The target was a LuxR family transcriptional regulator from Actinomycetes, with the sequence: MRRKTSLTALARHELEHAMSAASGRSAATVQGGHDRMLRQTVIGIRAGESLKVGESPSEATLQVLTGRVILHSGGRQSPGWIGDLLIVPDAPHSLEAVENSAVLLTVAKRMPALPDLVLAAASDAGLQ

The starting binder was an antibody Fv: VH: EVTLKESGPALVKPTQTLTLTCTFSGFSLSDKGMHVGWIRQPPGKALEWLANIYSSNYKVYNPSLKNRLTISKDTSKNQVVLTMTNMDPVDTATYYCARLDAGYFDVWGQGTMVTVSS VL: DIQMTQSPSSLSASVGDRVTITCLASEDIFNALAWYQQKPGKAPKLLIYAASKLQSGVPSRFSGSGSGTDYTLTISSLQPEDFATYYCQQDRGWVATFGGGTKVEIK

Co-folded model of the target and the binder:
């Protein structure tokens, strides 16, 4: 089912839940499922908490919806705040919430190589 | 109760390096979420932000002064230290440290006056 | 860097007056704005954060409003203890910028 989702409202909701949760985190999947390649999740994170985002190997980004975060990887620090887009490295990392924050995590799951028959069918359609 | 107190020299000669220390009471600098900034105010003039240090040791500097500023923390002494190189008479000001909460300075030290003159 | 233009630079008012101070940001700061009060010889004191939220212990005669680039601090009925200098500060991004200050004096 396709529905419009207010990321602003969901970010506020998930952050409010994260602030009361024992883990200091809360997440809601906006788009995805086990049979889908694209996953988008809103994550609320209480100030001072850190977590790993995404799973390797994958391609992932973080959009900061509210608050302020730092993405740590390999001794490098990538700061982000509302409106910023951070690229999640395909390497060990952690996301730190400097203040109460919410992010939109987008993950593109890696697919196995397509069989030659599937590629041949797409090439035969070679059309567009 | 959280309090902050600045300490350092009252007089610095031009070209010397200023070192200021902010000492905390009622809170440990090793605690999560403890962020600190430095702000200065020349006599009769506006506030000017200098630098922030976050609990993770991430640091941000005023771009117009970044080549002159270094901020660090010493958790064993519960202190944050600011150094400013190549001091000039225009740097004469009251220097404040303050706790940073969600981008706002909610607890301030009393300030320390630093005069730069020959 | 985001420039903050604060006006007026000074004003004279009587006890009981409604006082309005404005800050203009050089770009949208999305309500990331604080107001501070500073009395002579003292450190600043936070009054308003997030453009409109009152800091604990601050009297309700103080209020903040605005959005986008235009922000206002209002004192609804000026009291003798309110004669001070007021500063705005933007918190958009990682670099903080203060306004030039507004001195509120006894008329």
């Amino acid at each position: 089912m396709r529905r419009k989702t207010s990321l602003t409202a969901l970010a506020r909701h998930e952050l409010e839940h994260a602030m009361s949760a024992a883990s200091g985190r809360s997440a809601a999947t906006v788009q995805g499922g086990h049979d889908r390649m694209l996953r988008q999740t809103v994550i609320g994170i209480r100030a001072g908490e850190s977590l790993k985002v995404g799973e390797s190997p994958s391609e992932a980004t973080l959009q900061v919806l509210t608050g302020r975060v730092i993405l740590h990887s390999g001794g490098r620090q990538s700061p982000g705040w509302i409106g910023d887009l951070l690229i999640v490295p395909d390497a060990p990392h952690s996301l730190e919430a400097v203040e109460n924050s919410a992010v939109l995590l987008t993950v593109a799951k890696r697919m196995p190589a397509l069989p030659d028959l599937v590629l041949a069918a797409a090439s035969d359609a070679g059309l567009q | 109760e959280v309090t902050l107190k600045e300490s350092g020299p009252a007089l610095v000669k031009p070209t010397q390096t200023l070192t200021l220390t902010c000492t905390f009471s009622g809170f440990s600098l090793s605690d999560k979420g403890m962020h600190v900034g430095w702000i200065r105010q020349p006599p009769g003039k506006a506030l000017e932000w200098l630098a922030n240090i976050y609990s993770s040791n991430y640091k941000v500097y005023n771009p117009s002064l970044k080549n002159r500023l270094t901020i660090s923390k010493d958790t064993s002494k519960n202190q944050v230290v600011l150094t400013m190189t190549n001091m000039d008479p225009v740097d004469t000001a009251t220097y404040y440290c303050a706790r940073l909460d969600a981008g706002y300075f909610d607890v301030w030290g009393q300030g320390t006056m630093v005069t730069v003159s020959s | 860097d985001i420039q903050m233009t604060q006006s007026p630079s000074s004003l004279s008012a009587s006890v009981g007056d409604r006082v309005t101070i404005t800050c203009l940001a050089s770009e949208d700061i999305f309500n990331a704005l604080a107001w501070y009060q500073q009395k002579p010889g003292k450190a600043p004191k936070l009054l308003i954060y997030a453009a409109s939220k009152l800091q604990s212990g601050v009297p309700s005669r103080f209020s903040g409003s605005g959005s986008g680039t235009d922000y206002t601090l209002t004192i609804s009925s000026l009291q003798p203890e309110d004669f001070a200098t007021y500063y705005c500060q933007q918190d958009r991004g990682w670099v903080a910028t203060f306004g030039g200050g507004t001195k509120v004096e006894i008329k």

The site consisted mainly of target strands carrying R68, I70, P79, W81 and E96, with an adjoining loop carrying V98 and E99. Binder residues are marked VH or VL, unmarked residues belong to the target, and numbering is sequential along each chain. All structures and binding effects were computed, not measured. Each design was built on and compared with the reference, the best design up to that point.

## Design 1

VH received H to V at position 35 and A to Y at position 102, and VL received R to V at position 92. VH H35 had rested against V98, VH A102 had grazed E99, and VL R92 had lain on W81. Placed in the reference, the mutations shifted predicted binding unfavorably. No reliable complex was obtained, leaving the cause unassigned.

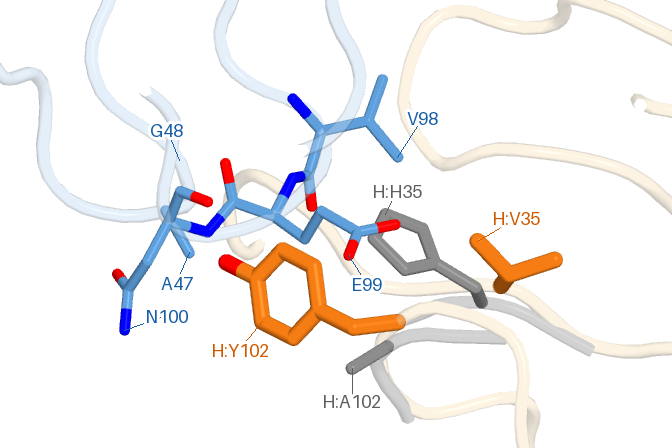
VH A to Y at position 102 and H to V at position 35 are overlaid on the reference pose near V98 and E99, with old side chains gray, new ones orange and target residues blue. Here and below, any dashes link polar atoms that lie close in one sampled model; the description keeps to bonds found in a majority of the models.

## Design 2

The only mutation was G to E at position 103 of VH, where the CDR-H3 glycine had brushed R68. The variant's predicted binding underperformed the reference. Its placement was uncertain, but a lack of room for a side chain may have outweighed any attraction to the arginine.

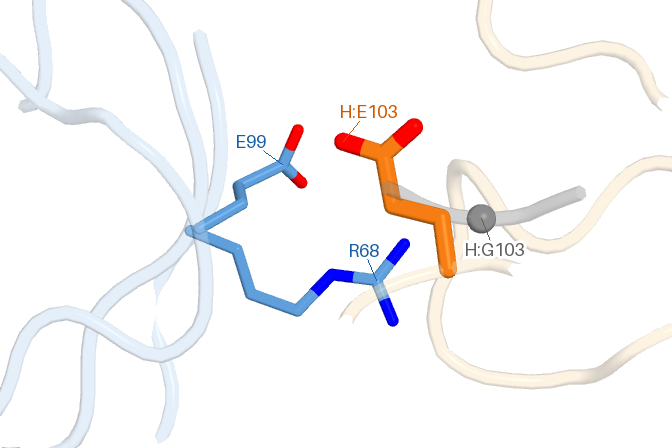
VH G to E at position 103 is shown with R68 and E99.

## Design 3

VH H to D at position 35 was paired with VL W to F at position 94. The histidine had contacted V98, and the tryptophan had covered R68, I70, P79 and G80. Given these mutations, the variant was expected to fall short of the reference in binding. No dependable pose emerged; a smaller ring and a charge beside nonpolar V98 were both plausible costs.

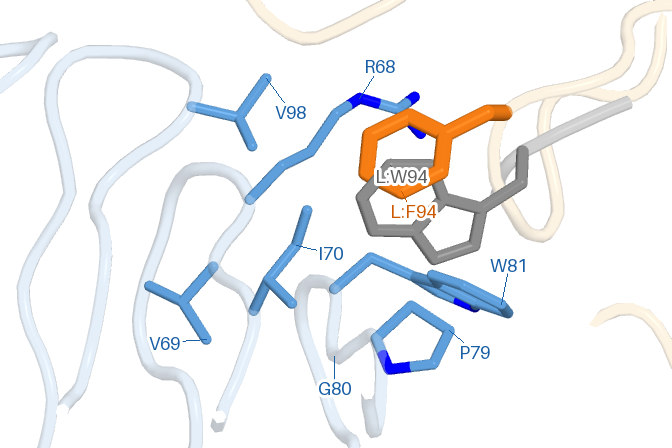
VL W to F at position 94 is shown with R68, I70, P79 and G80.

## Design 4

VH G to D at position 103 and VL A to I at position 32 replaced small residues in marginal contact with R68 and W81, respectively. The pair amounted to a predicted loss for binding. The new contacts were unresolved, though either larger side chain could have crowded the interface.

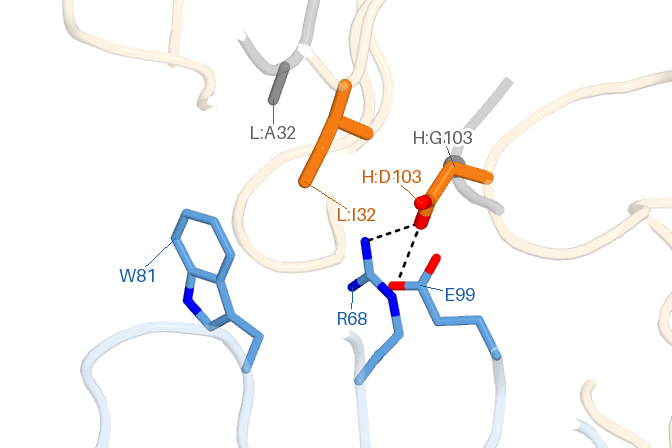
VH G to D at position 103 and VL A to I at position 32 appear with R68, W81 and E99.

## Design 5

VH H to M at position 35 accompanied VL G to W at position 93. The histidine had touched V98, and the glycine had made a backbone hydrogen bond to R68. Against the target, the mutations made for a worse predicted binder. The complex was not reliably modelled, but tryptophan's bulk may have disturbed the CDR-L3 backbone beside R68.

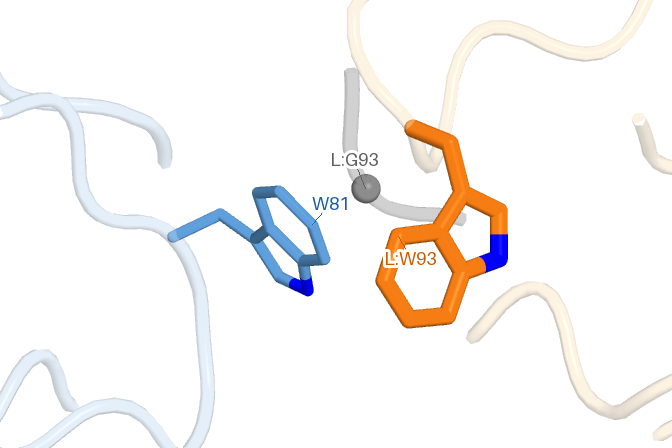
VL G to W at position 93 is shown with W81.

## Design 6

VH received K to S at position 32 and Y to R at position 58. The lysine had contacted G48, and the tyrosine had lain across I70, Q77 and P79. Introduced into the reference, the pair moved computed binding in an unfavorable direction. The pose was uncertain; flexible, charged arginine may have suited this largely nonpolar patch less than a ring did.

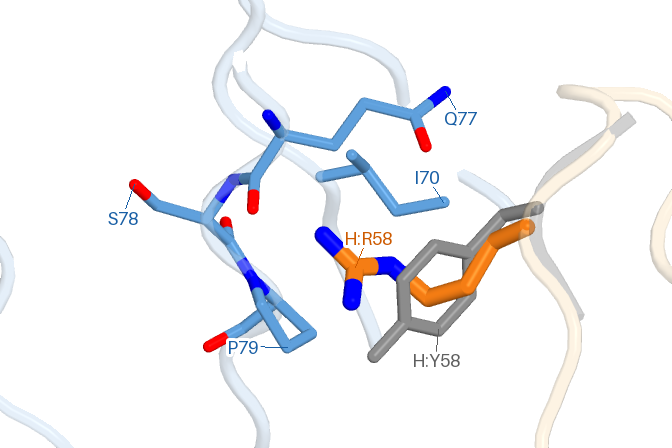
VH Y to R at position 58 is overlaid on the reference pose near I70, Q77 and P79.

## Design 7

VL received R to Y at position 92 and W to Y at position 94. The arginine had contacted W81, and the tryptophan R68, I70, P79 and G80. In predicted binding, the variant underperformed the reference. Without a trustworthy structure, reduced coverage by the smaller, more polar VL Y94 remained only a possible explanation.

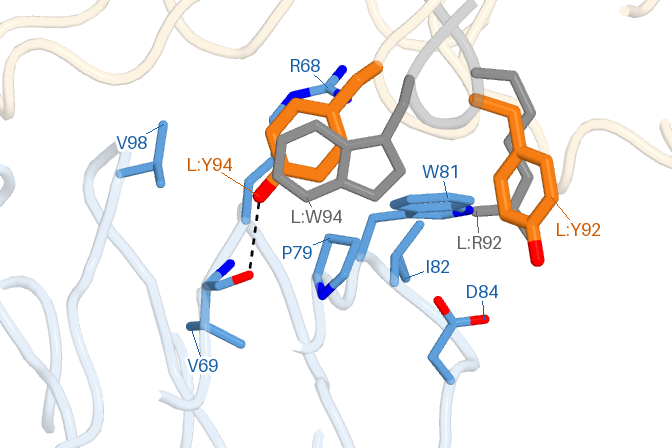
VL R to Y at position 92 and W to Y at position 94 appear with R68, P79 and W81.

## Design 8

The only mutation was S to Q at position 56 of VH, where the CDR-H2 serine had hydrogen-bonded to E96. With it, the variant was expected to far surpass the reference in binding, and it became the new reference.

VH Q56 hydrogen-bonded to S50, made a backbone hydrogen bond with Q77 and packed against E96. Elsewhere, VH A102 settled against E99. The longer side chain and its amide probably bridged polar groups that serine could not reach.

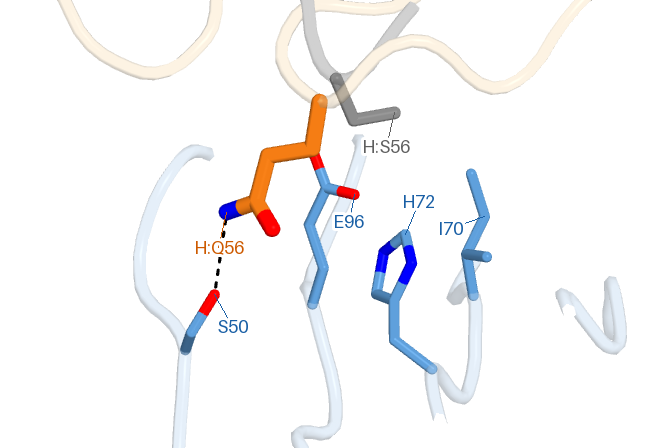
VH S to Q at position 56 is shown with S50, I70, H72 and E96.

## Design 9

VH received G to M at position 33 and G to E at position 103. The first glycine had grazed G48, and the second R68 and E99. The result was a large predicted loss for binding.

VH M33 packed against A47 and G48, while VH E103 formed a salt bridge with R68 but lay near the like-charged E99. The hydrogen bond from VH H35 to the V98 backbone disappeared, as did the backbone bond between VL G93 and R68. Repulsion and displaced neighbors likely cost more than the added contacts returned.

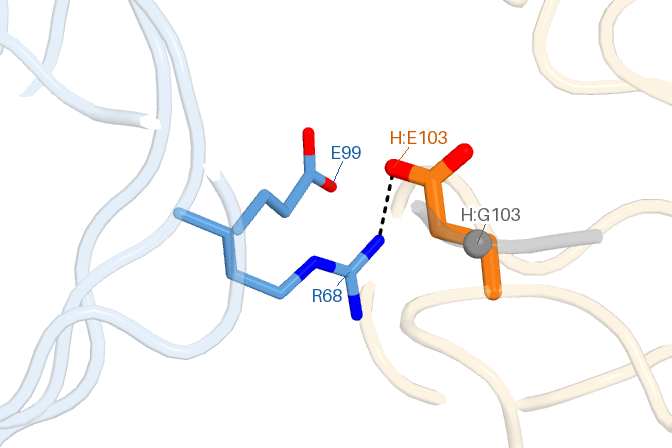
VH G to E at position 103 appears with R68 and E99.

## Design 10

VH received Y to F at position 54 and S to D at position 55. The tyrosine had rested on V98, and the serine had hydrogen-bonded to E96. These mutations made for a far worse predicted binder. No reliable pose was found. Aspartate may have been repelled by E96, although loss of the tyrosine hydroxyl could also have mattered.

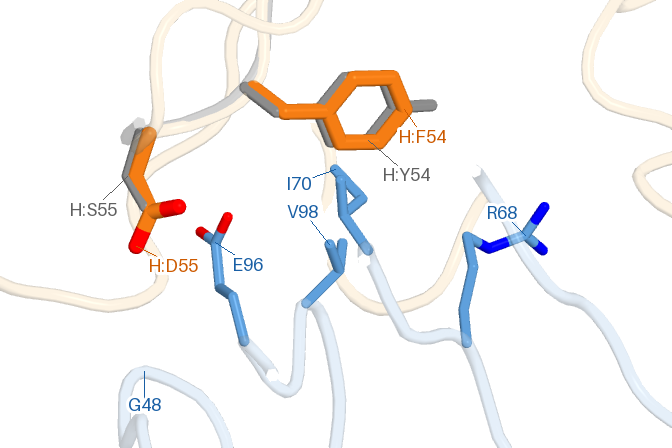
VH Y to F at position 54 and S to D at position 55 are overlaid on the reference pose near E96 and V98.

## Design 11

VH H to N at position 35 and Q to S at position 56 were combined with VL W to F at position 94. The histidine had packed and hydrogen-bonded at V98, the glutamine had engaged S50, Q77 and E96, and the tryptophan had covered R68, I70, P79 and G80. In the reference, the set shifted predicted binding very unfavorably. Contacts could not be assigned, but undoing the mutation of design 8 probably contributed.

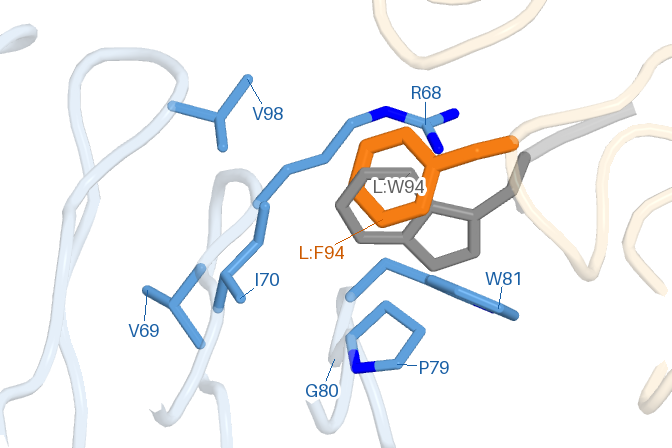
VL W to F at position 94 appears with R68, I70, P79 and G80.

## Design 12

The single mutation, Y to N at position 58 of VH, replaced the ring lying on I70, Q77 and P79. The variant's computed binding underperformed the reference by a wide margin. Its pose was undetermined, but short, polar asparagine presumably could not cover the isoleucine and proline.

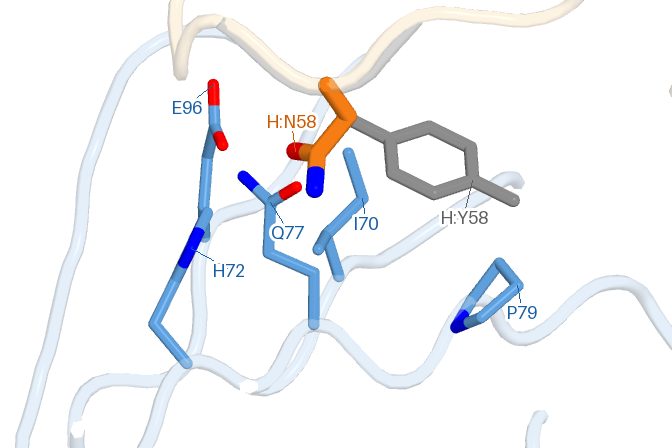
VH Y to N at position 58 is overlaid on the reference pose near I70, Q77 and P79.

## Design 13

VH A to Q at position 102 was paired with VL D to S at position 91. The alanine had contacted E99, and the aspartate had held R68 through a salt bridge and a backbone hydrogen bond. Given both mutations, the variant was expected to surpass the reference in binding, and both were carried forward.

VH Q102 still contacted E99 and added a hydrogen bond to the N100 backbone, while VL S91 kept only the backbone bond to R68. VH Q56 gained contact with H72, and VL W94 with V98. The salt bridge thus appeared dispensable, although neither mutation was tested alone.

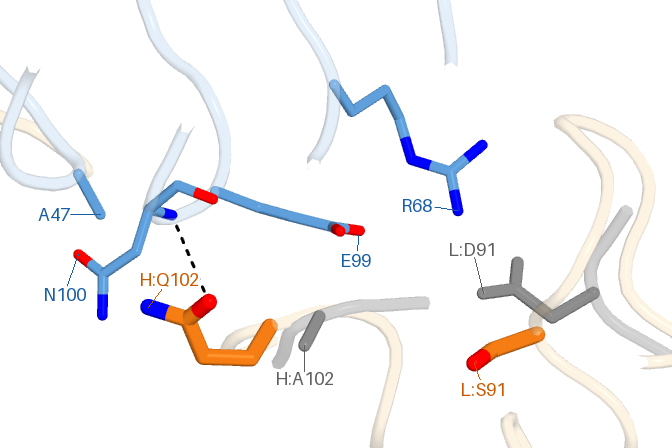
VH A to Q at position 102 and VL D to S at position 91 appear with R68, E99 and N100.

## Design 14

VH received Y to F at position 58, Q to A at position 102 and Y to S at position 104. VH Y58 had covered I70, Q77 and P79, VH Q102 had engaged E99 and N100, and VH Y104 had lacked any consistent target contact. Together they were a predicted gain for binding, and this design became the reference.

VH F58 kept the same partners, suggesting that the hydroxyl was unnecessary. VH A102 retained E99 without the bond to N100, and VH Q56 lost H72. VL F30 gained contact with W81, and VL W94 with V69 and G80. Closer seating of VL may explain the gain, which could not be credited to one mutation.

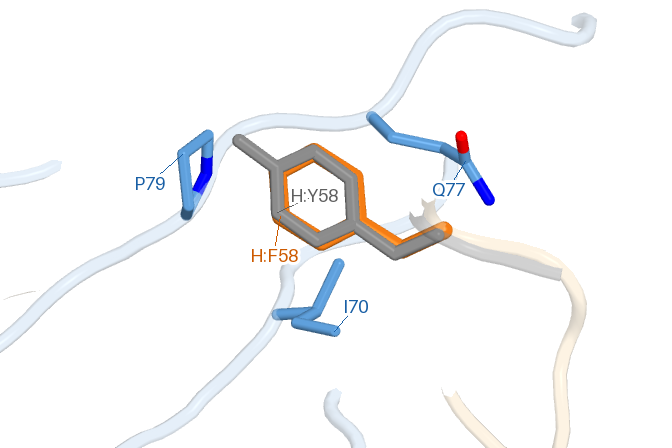
VH Y to F at position 58 is shown with I70, Q77 and P79.

## Design 15

VH Y to F at position 54 and G to R at position 103 were combined with VL R to G at position 92. The tyrosine had contacted I70 and V98, the glycine had brushed R68 and E99, and the arginine had lain on W81. The mutations made for a much worse predicted binder. No dependable complex emerged; crowding near R68, lost packing on W81 and the missing hydroxyl were all possible causes.

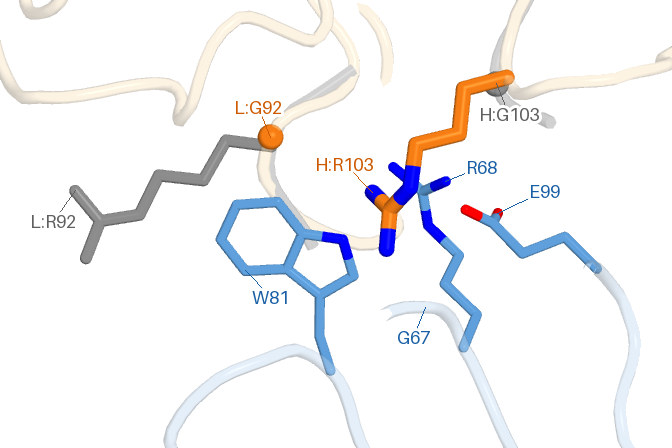
VH G to R at position 103 and VL R to G at position 92 are overlaid on the reference pose near R68, W81 and E99.

## Final design and target preferences

Design 14 was the best overall, with the sequence: VH: EVTLKESGPALVKPTQTLTLTCTFSGFSLSDKGMHVGWIRQPPGKALEWLANIYSQNFKVYNPSLKNRLTISKDTSKNQVVLTMTNMDPVDTATYYCARLDAGSFDVWGQGTMVTVSS VL: DIQMTQSPSSLSASVGDRVTITCLASEDIFNALAWYQQKPGKAPKLLIYAASKLQSGVPSRFSGSGSGTDYTLTISSLQPEDFATYYCQQSRGWVATFGGGTKVEIK

It differed from the start by VH Q56, VH F58, VH S104 and VL S91, and was predicted to bind far better.

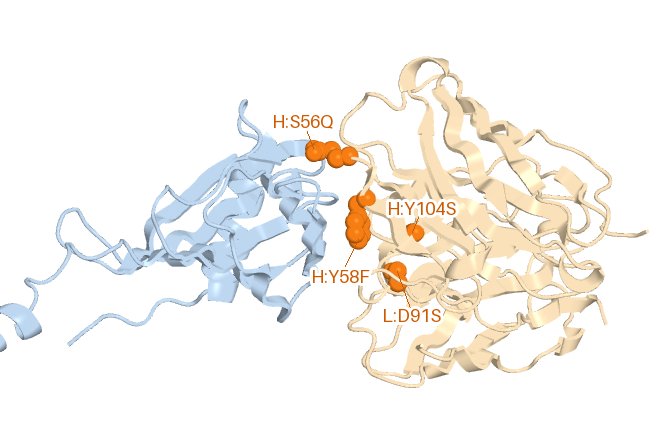
The whole final complex is shown with the target pale blue, the binder pale orange and side chains differing from the start as orange spheres.

The predictions favored glutamine at VH position 56, the clearest single gain, reaching among S50, Q77 and E96. They also favored aromatic cover over I70 and P79, from phenylalanine or tyrosine at VH position 58 and tryptophan at VL position 94. Around this core, VH H35 and VH Y54 engaged V98, the hydroxyl-bearing VH S55 bonded to E96, and VL F30 and VL R92 packed against W81. R68 was held by backbone hydrogen bonds with the small VL S91 and VL G93, with no apparent need for a salt bridge.

The predictions disfavored a short polar residue at VH position 58 and charged replacements for VH G103. Every design that replaced VH H35, VH Y54, VL R92 or VL W94, or put an acid beside E96, also fared worse, although those mutations were only tested in combinations.